A methionine on a helix of the response regulator PhoB from Thermosporothrix lay at the centre of this site, amid a hydrophobic patch bordered by acidic and amide side chains. Its partner was a helical minibinder of 83 residues. All complexes described here were modelled, and the binding outcomes drawn from them are predictions, not measurements.

Target sequence: MTSIRQNEEGNPKQKTVLVIEDDTCNAEMLTLMLQQETPYSVISLTEDLEPTYLIRRVREIDPALLLLDYRLPRTTGLELYDRLQAIQELQHIPTIVITAGIERDQQEELEKRKIPLIYKPFEMDDFLRSIEEIIE

Starting binder: MDEELKRKLRRLIFSLMFTNPDRGIAELVRDFLKAMNENGISPEEWAEAFLDVIELFKKNNPNSELVDSLEEVRKEIKKLIKE

Predicted complex (target, then binder):
Amino acid sequence: MTSIRQNEEGNPKQKTVLVIEDDTCNAEMLTLMLQQETPYSVISLTEDLEPTYLIRRVREIDPALLLLDYRLPRTTGLELYDRLQAIQELQHIPTIVITAGIERDQQEELEKRKIPLIYKPFEMDDFLRSIEEIIE
Amino acid sequence: MDEELKRKLRRLIFSLMFTNPDRGIAELVRDFLKAMNENGISPEEWAEAFLDVIELFKKNNPNSELVDSLEEVRKEIKKLIKE
């Protein structure tokens, strides 16, 4: 039985968005934007993006939403998603892949898994609405 | 400037900055101001919102590689509103 973490004082725990992005400037801007425009806590991982480390951090953080760049230095967002889905306790974590572009076959693989794909550049209100719909 | 307009401007500025961090920042600022004038909003109002976003970024990311570039953008924006 999987437990849902709750605040011991009865207040709802603030939900966390986890960003995995190797470009530090992109991560800084995305983090600031989310911090300013949403009520969510934001954590970004930009360095030492080895897949085993990433899986451990996802487990430790247990985010309400995972934002993945598709192209990462040692893996792809799809490969990381599949490894996370192989772990039962992490299967519940919703994921959005963000990319400047991918090939058609890569897009089809995301569609098969029903992973939302957002292309950069994106309209801010549409992006924020997508996040809110998934988390709330 | 009212708070709703400030919020809309902030969102547009984030969207542009997130999209094209590698382009020449002065060029980005110029294109941004032209686009924002489409709504009949004064250059001074757009500049105020842009400066606010730059200061917010620098406050939260003081060691970022973008800080020097954003300071250059701030100087260019101030030149534009003096004219």

The binder's first helix laid F14, M17 and F18 against that methionine, target M29, while R10 and R11 met acidic residues nearby. Its third helix, the following loop and the fourth helix covered the target from C25 to Q36. Each round made replacements in the parent sequence, the best design up to that point.

In the first round, L66E was predicted to impair binding severely. Binder L66, on the fourth helix, had rested against target C25, and with glutamate there the complex could not be modelled reliably. A carboxylate was probably a poor neighbour for the largely nonpolar cysteine.

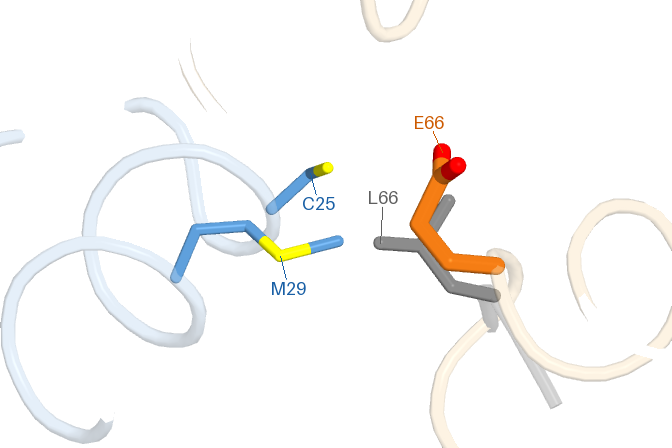
L66E near target C25 and M29, with the old side chain gray, the new one orange and target residues blue. Each close-up shows one of several predicted models, with close polar atoms joined by dashes; only those that persist from model to model count as bonds in the text.

With F14L, the target was expected to find the binder a looser partner. The ring of binder F14 had spanned target M29, L32, M33 and Q36, whereas leucine reached only L32 and M33. Hydrophobic character alone apparently could not make up for the lost breadth.

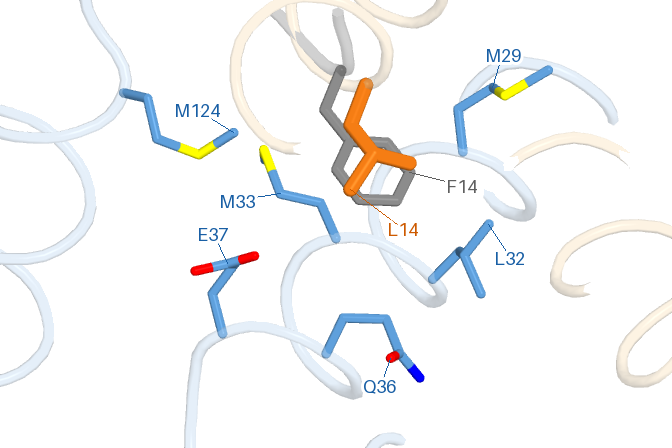
F14L with target M29, L32, M33 and Q36.

The computed effect of M17Q, F18L and L66E together was strongly negative. No dependable binding mode emerged to replace the contacts of binder M17 with target M29, F18 with the surrounding patch, and L66 with C25. Since L66E had done comparable harm alone, the round said little about the other replacements.

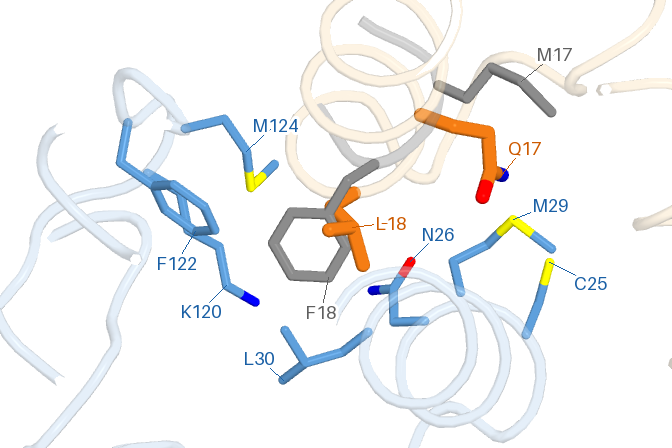
F18L and M17Q with target N26, M29, L30 and F122.

Carrying M17L and T19N, the design was predicted to bind more strongly, and it became the parent sequence. Binder L17 still touched target M29. N19 kept threonine's contact with target P121 and added a hydrogen bond to the backbone of F122, in a loop. That bond may have helped, although neither replacement was tested alone.

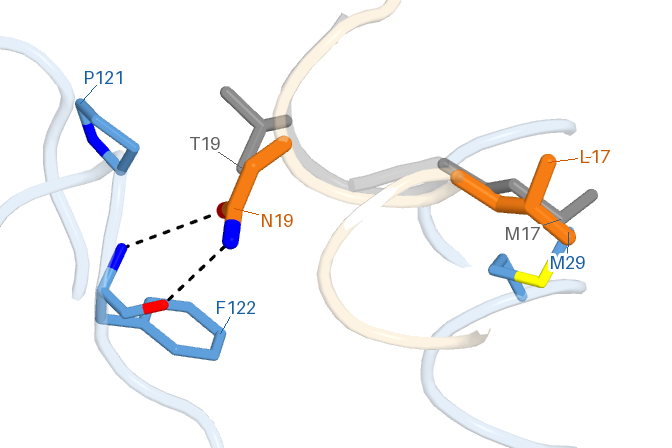
T19N and M17L with target M29, P121 and F122.

Under R11F, L56M and N60E, modelled affinity moved sharply downward. Binder F11 retained arginine's contacts with target M124 and L128 and reached M33, but could not form its salt bridges to E37 and D125. Binder M56 and E60 kept their predecessors' partners, while R7 paired with target E37 and S15 lost touch with M124. Removing a positive charge and adding a negative one plausibly suited this acidic surface poorly.

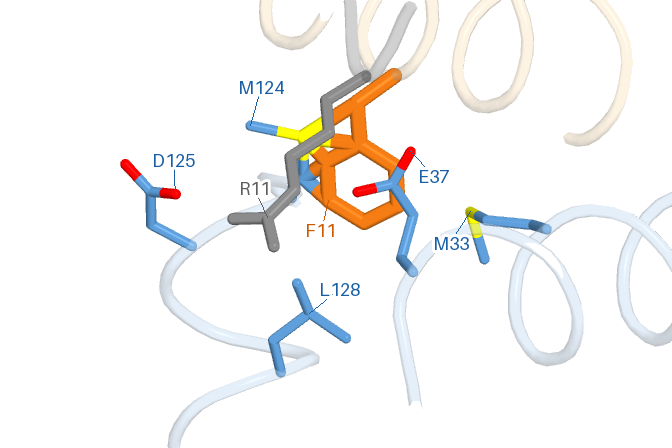
R11F with target M33, E37, M124, D125 and L128.

Given L17V and F57L, the variant was expected to fall short of the parent sequence. Both smaller side chains kept their partners, target M29 for V17 and E28, M29 and L32 for L57. However, binder N60 lost target L32 and N61 lost E28, while L66 gained M29, suggesting that this side of the interface had settled differently.

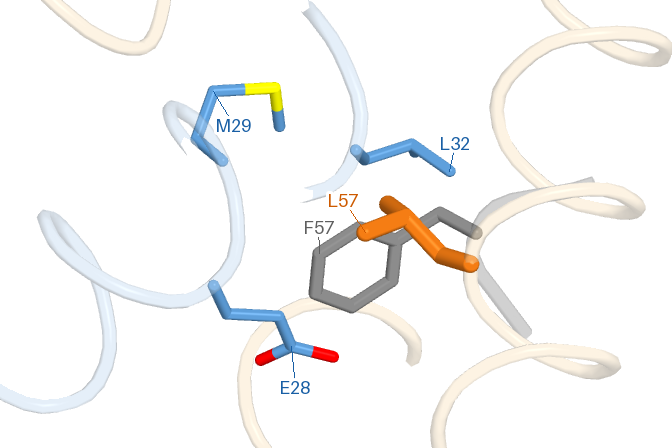
F57L with target E28, M29 and L32.

Swapped into the parent sequence, E65M did not appreciably alter predicted binding. Glutamate at this binder loop position had only grazed target C25, and methionine lay against it more fully. The added contact, perhaps too peripheral to matter, was not carried forward.

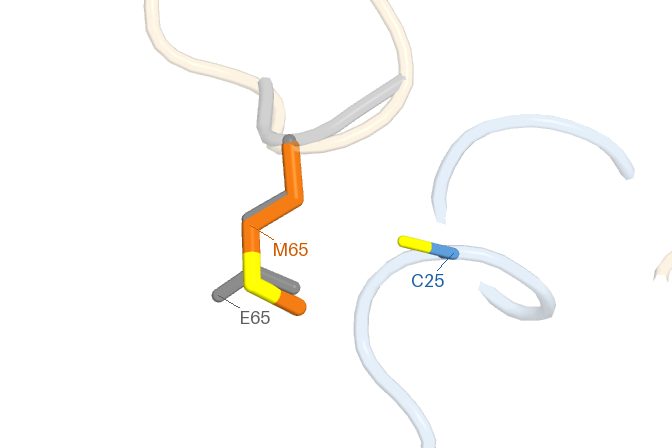
E65M beside target C25.

When R10E, F14A and F57Y were introduced, the models made the binder a far looser partner, with no trustworthy placement on the target. Binder position 10 now carried the same charge as its former partner, target E37. Position 14 lost its ring, and position 57 gained a hydroxyl where it had met target E28, M29 and L32. Any of these could have contributed.

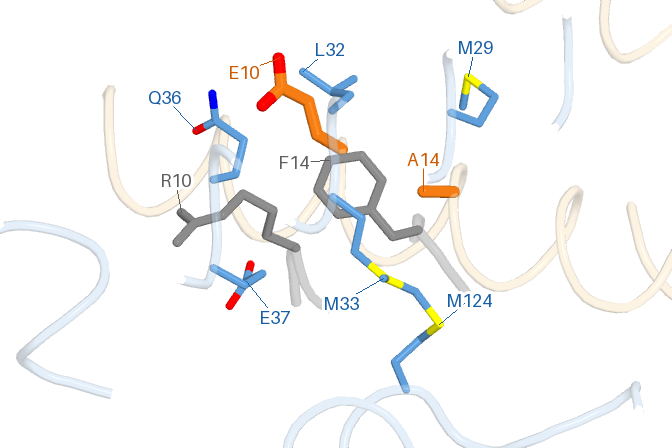
F14A and R10E with target M29, L32, M33, Q36 and E37.

The predicted effect of F18I with F57M was negative. Binder I18 kept target M29, L30 and F122 and gained M33, but gave up N26 and K120. Binder M57 and N61 both lost target E28, and L66 shifted from C25 to M29. The resemblance to the F57L variant hinted that the ring at 57 supported its neighbours, though it was never replaced alone.

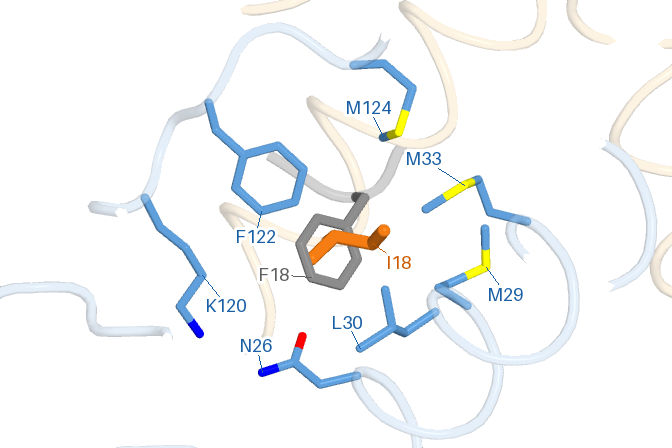
F18I with target N26, M29, L30, M33, K120 and F122.

Carrying L17W, the binder was computed to be much weaker than the parent sequence. Tryptophan touched target M29 just as leucine had, so the contacts did not explain the loss. The indole may have been too bulky for the space.

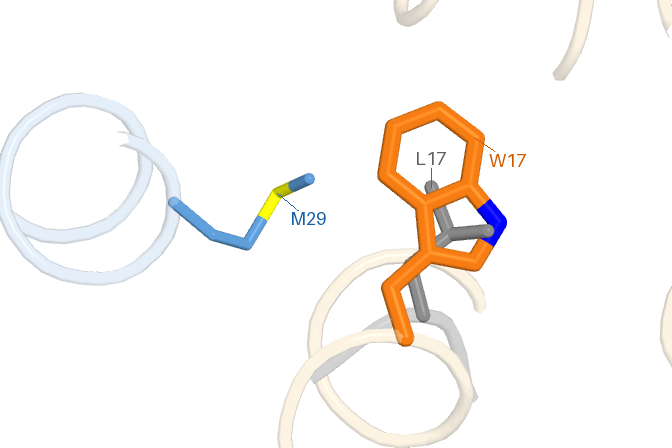
L17W beside target M29.

Under F18L alone, predicted affinity moved upward, and the replacement entered the parent sequence. Binder L18 relinquished target N26, K120 and F122, kept M29 and L30, and gained M33. A compact aliphatic group apparently fitted this hydrophobic patch better than the wider-reaching ring. Its earlier appearance alongside M17Q and L66E had concealed the benefit.

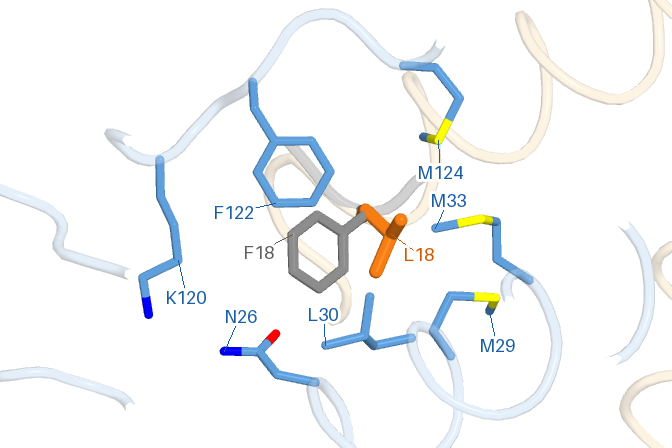
F18L with target N26, M29, L30, M33, K120 and F122.

Given L17W in this new background, the variant was expected to fall far short of the parent sequence. Tryptophan again met target M29, and binder R11 lost contact with target L128. A smaller neighbour at 18 had evidently not made room for the indole.

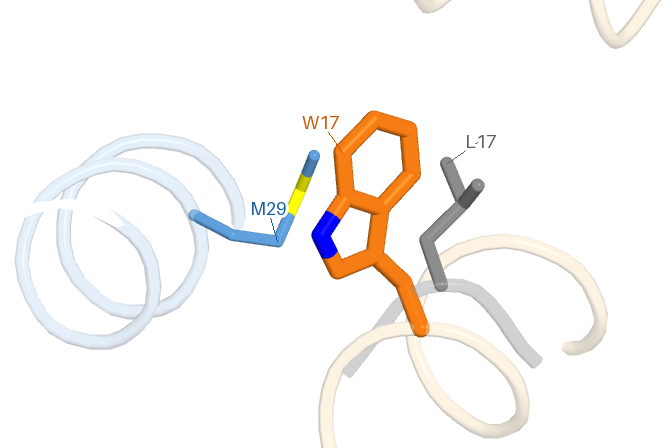
L17W against target M29.

Together, P21L, A49V and N60Q boosted predicted binding, and all were carried forward. In a binder loop where proline had made no lasting contact, L21 reached target N26 and M29. Binder Q60 exchanged asparagine's contact with target L32 for a hydrogen bond to Q35, while V49, like alanine, had no steady partner on the target. The new contacts offered plausible explanations, but the credit could not be divided.

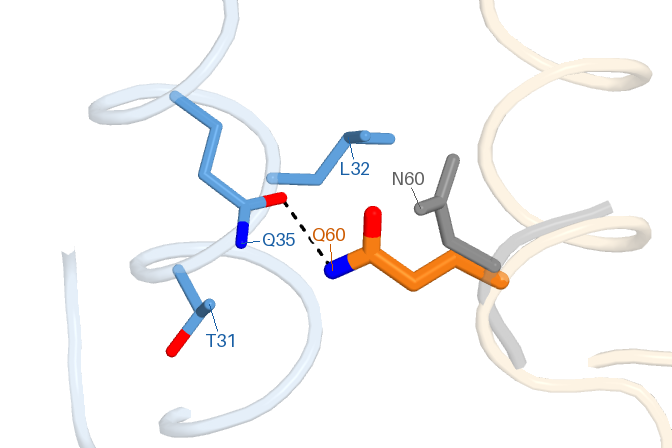
N60Q with target T31, L32 and Q35.

With R10K, the target was expected to find the binder an essentially unchanged partner. The salt bridge from binder R10 to target E37 gave way to lysine lying against Q36 and hydrogen bonding to it. One polar interaction seemingly stood in for another, and the parent sequence kept arginine.

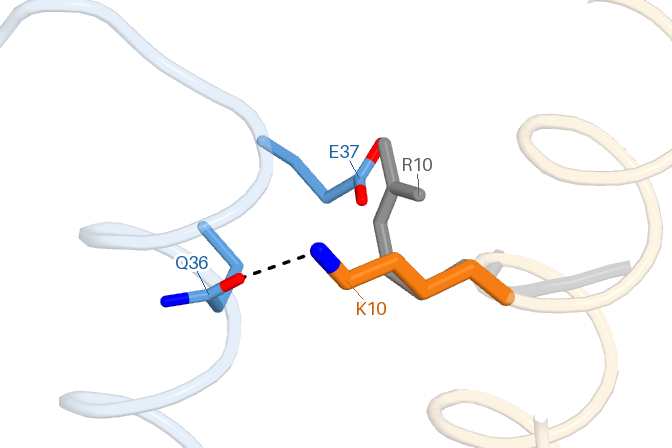
R10K with target Q36 and E37.

The modelled effect of R10K and R11K together was about neutral. Binder K10 again bonded to target Q36. K11 lost target E37 and L128 but preserved the contact with M124 and the salt bridge to D125. The bridges to E37 thus seemed dispensable when both positions stayed positive. Neither lysine was retained.

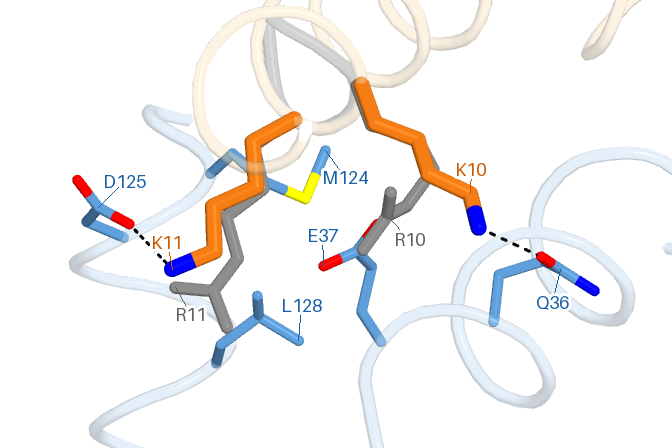
R11K and R10K with target Q36, E37, M124, D125 and L128.

Carrying F14I, L17F and L18E, the design was predicted to be a far weaker binder, and its position on the target became uncertain. All three binder residues had touched target M29. Placing a charge where L18 had met target M29, L30 and M33 was probably costly, though shrinking 14 and enlarging 17 also echoed earlier losses.

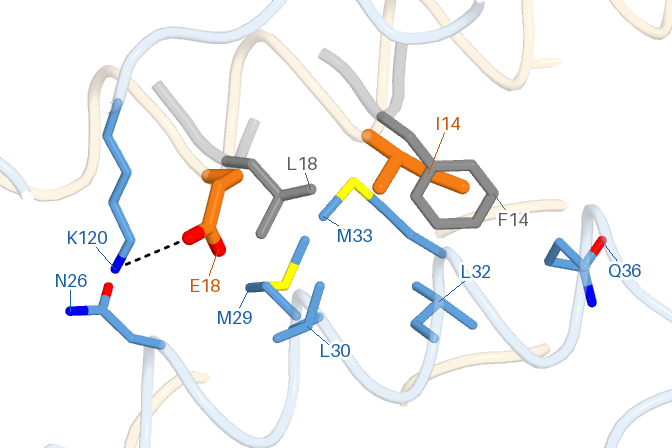
F14I and L18E with target M29, L30, L32 and M33.

Under R7A, R10N and S64K, computed affinity fell steeply, and no reliable complex was obtained. Binder R7 had only brushed target E37, R10 had formed a salt bridge with it, and S64 had hydrogen bonded to E28. Lost positive charge on the first helix, or a long lysine in place of the small loop serine, could each have been responsible.

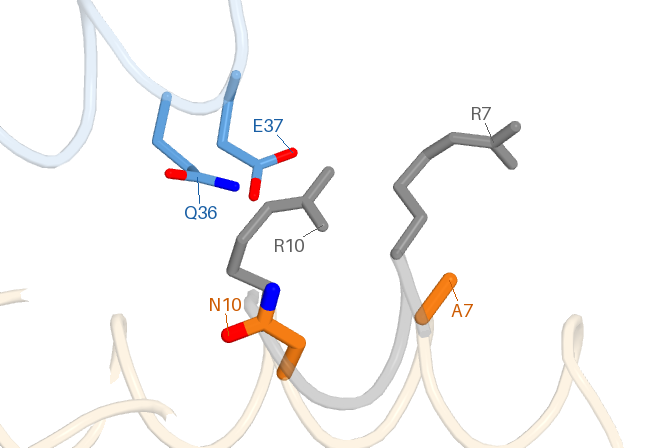
R10N and R7A with target Q36 and E37.

The best design overall came from the thirteenth round and combined M17L, F18L, T19N, P21L, A49V and N60Q. It was predicted to bind far better than the starting binder, with a confidently modelled interface.

Final binder: MDEELKRKLRRLIFSLLLNNLDRGIAELVRDFLKAMNENGISPEEWAEVFLDVIELFKKQNPNSELVDSLEEVRKEIKKLIKE

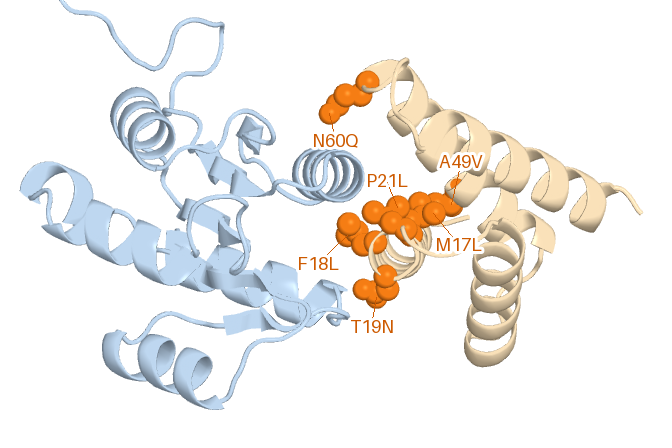
The final complex, with the target pale blue, the binder pale orange and side chains that differ from the start as orange spheres.

The predictions favored a closely fitted hydrophobic cover over target M29, L30, L32 and M33: phenylalanine at binder position 14, leucine at 17 and 18, and probably phenylalanine at 57. Beside it they favored L66 against target C25 and positive side chains, arginine or lysine, at binder positions 10 and 11 near target Q36, E37 and D125. Binder N19 at target P121, L21 over N26 and M29, and Q60 bonded to Q35 were supported only as parts of combinations, while S64 kept its original bond to E28.

The clearest replacements to avoid were tryptophan at binder position 17, glutamate at 66 and leucine at 14. Combinations that put a charge into the hydrophobic centre or stripped positive charge from the first helix also fared badly. Throughout, the models appeared to reward the fit of a side chain more than the number of residues it touched.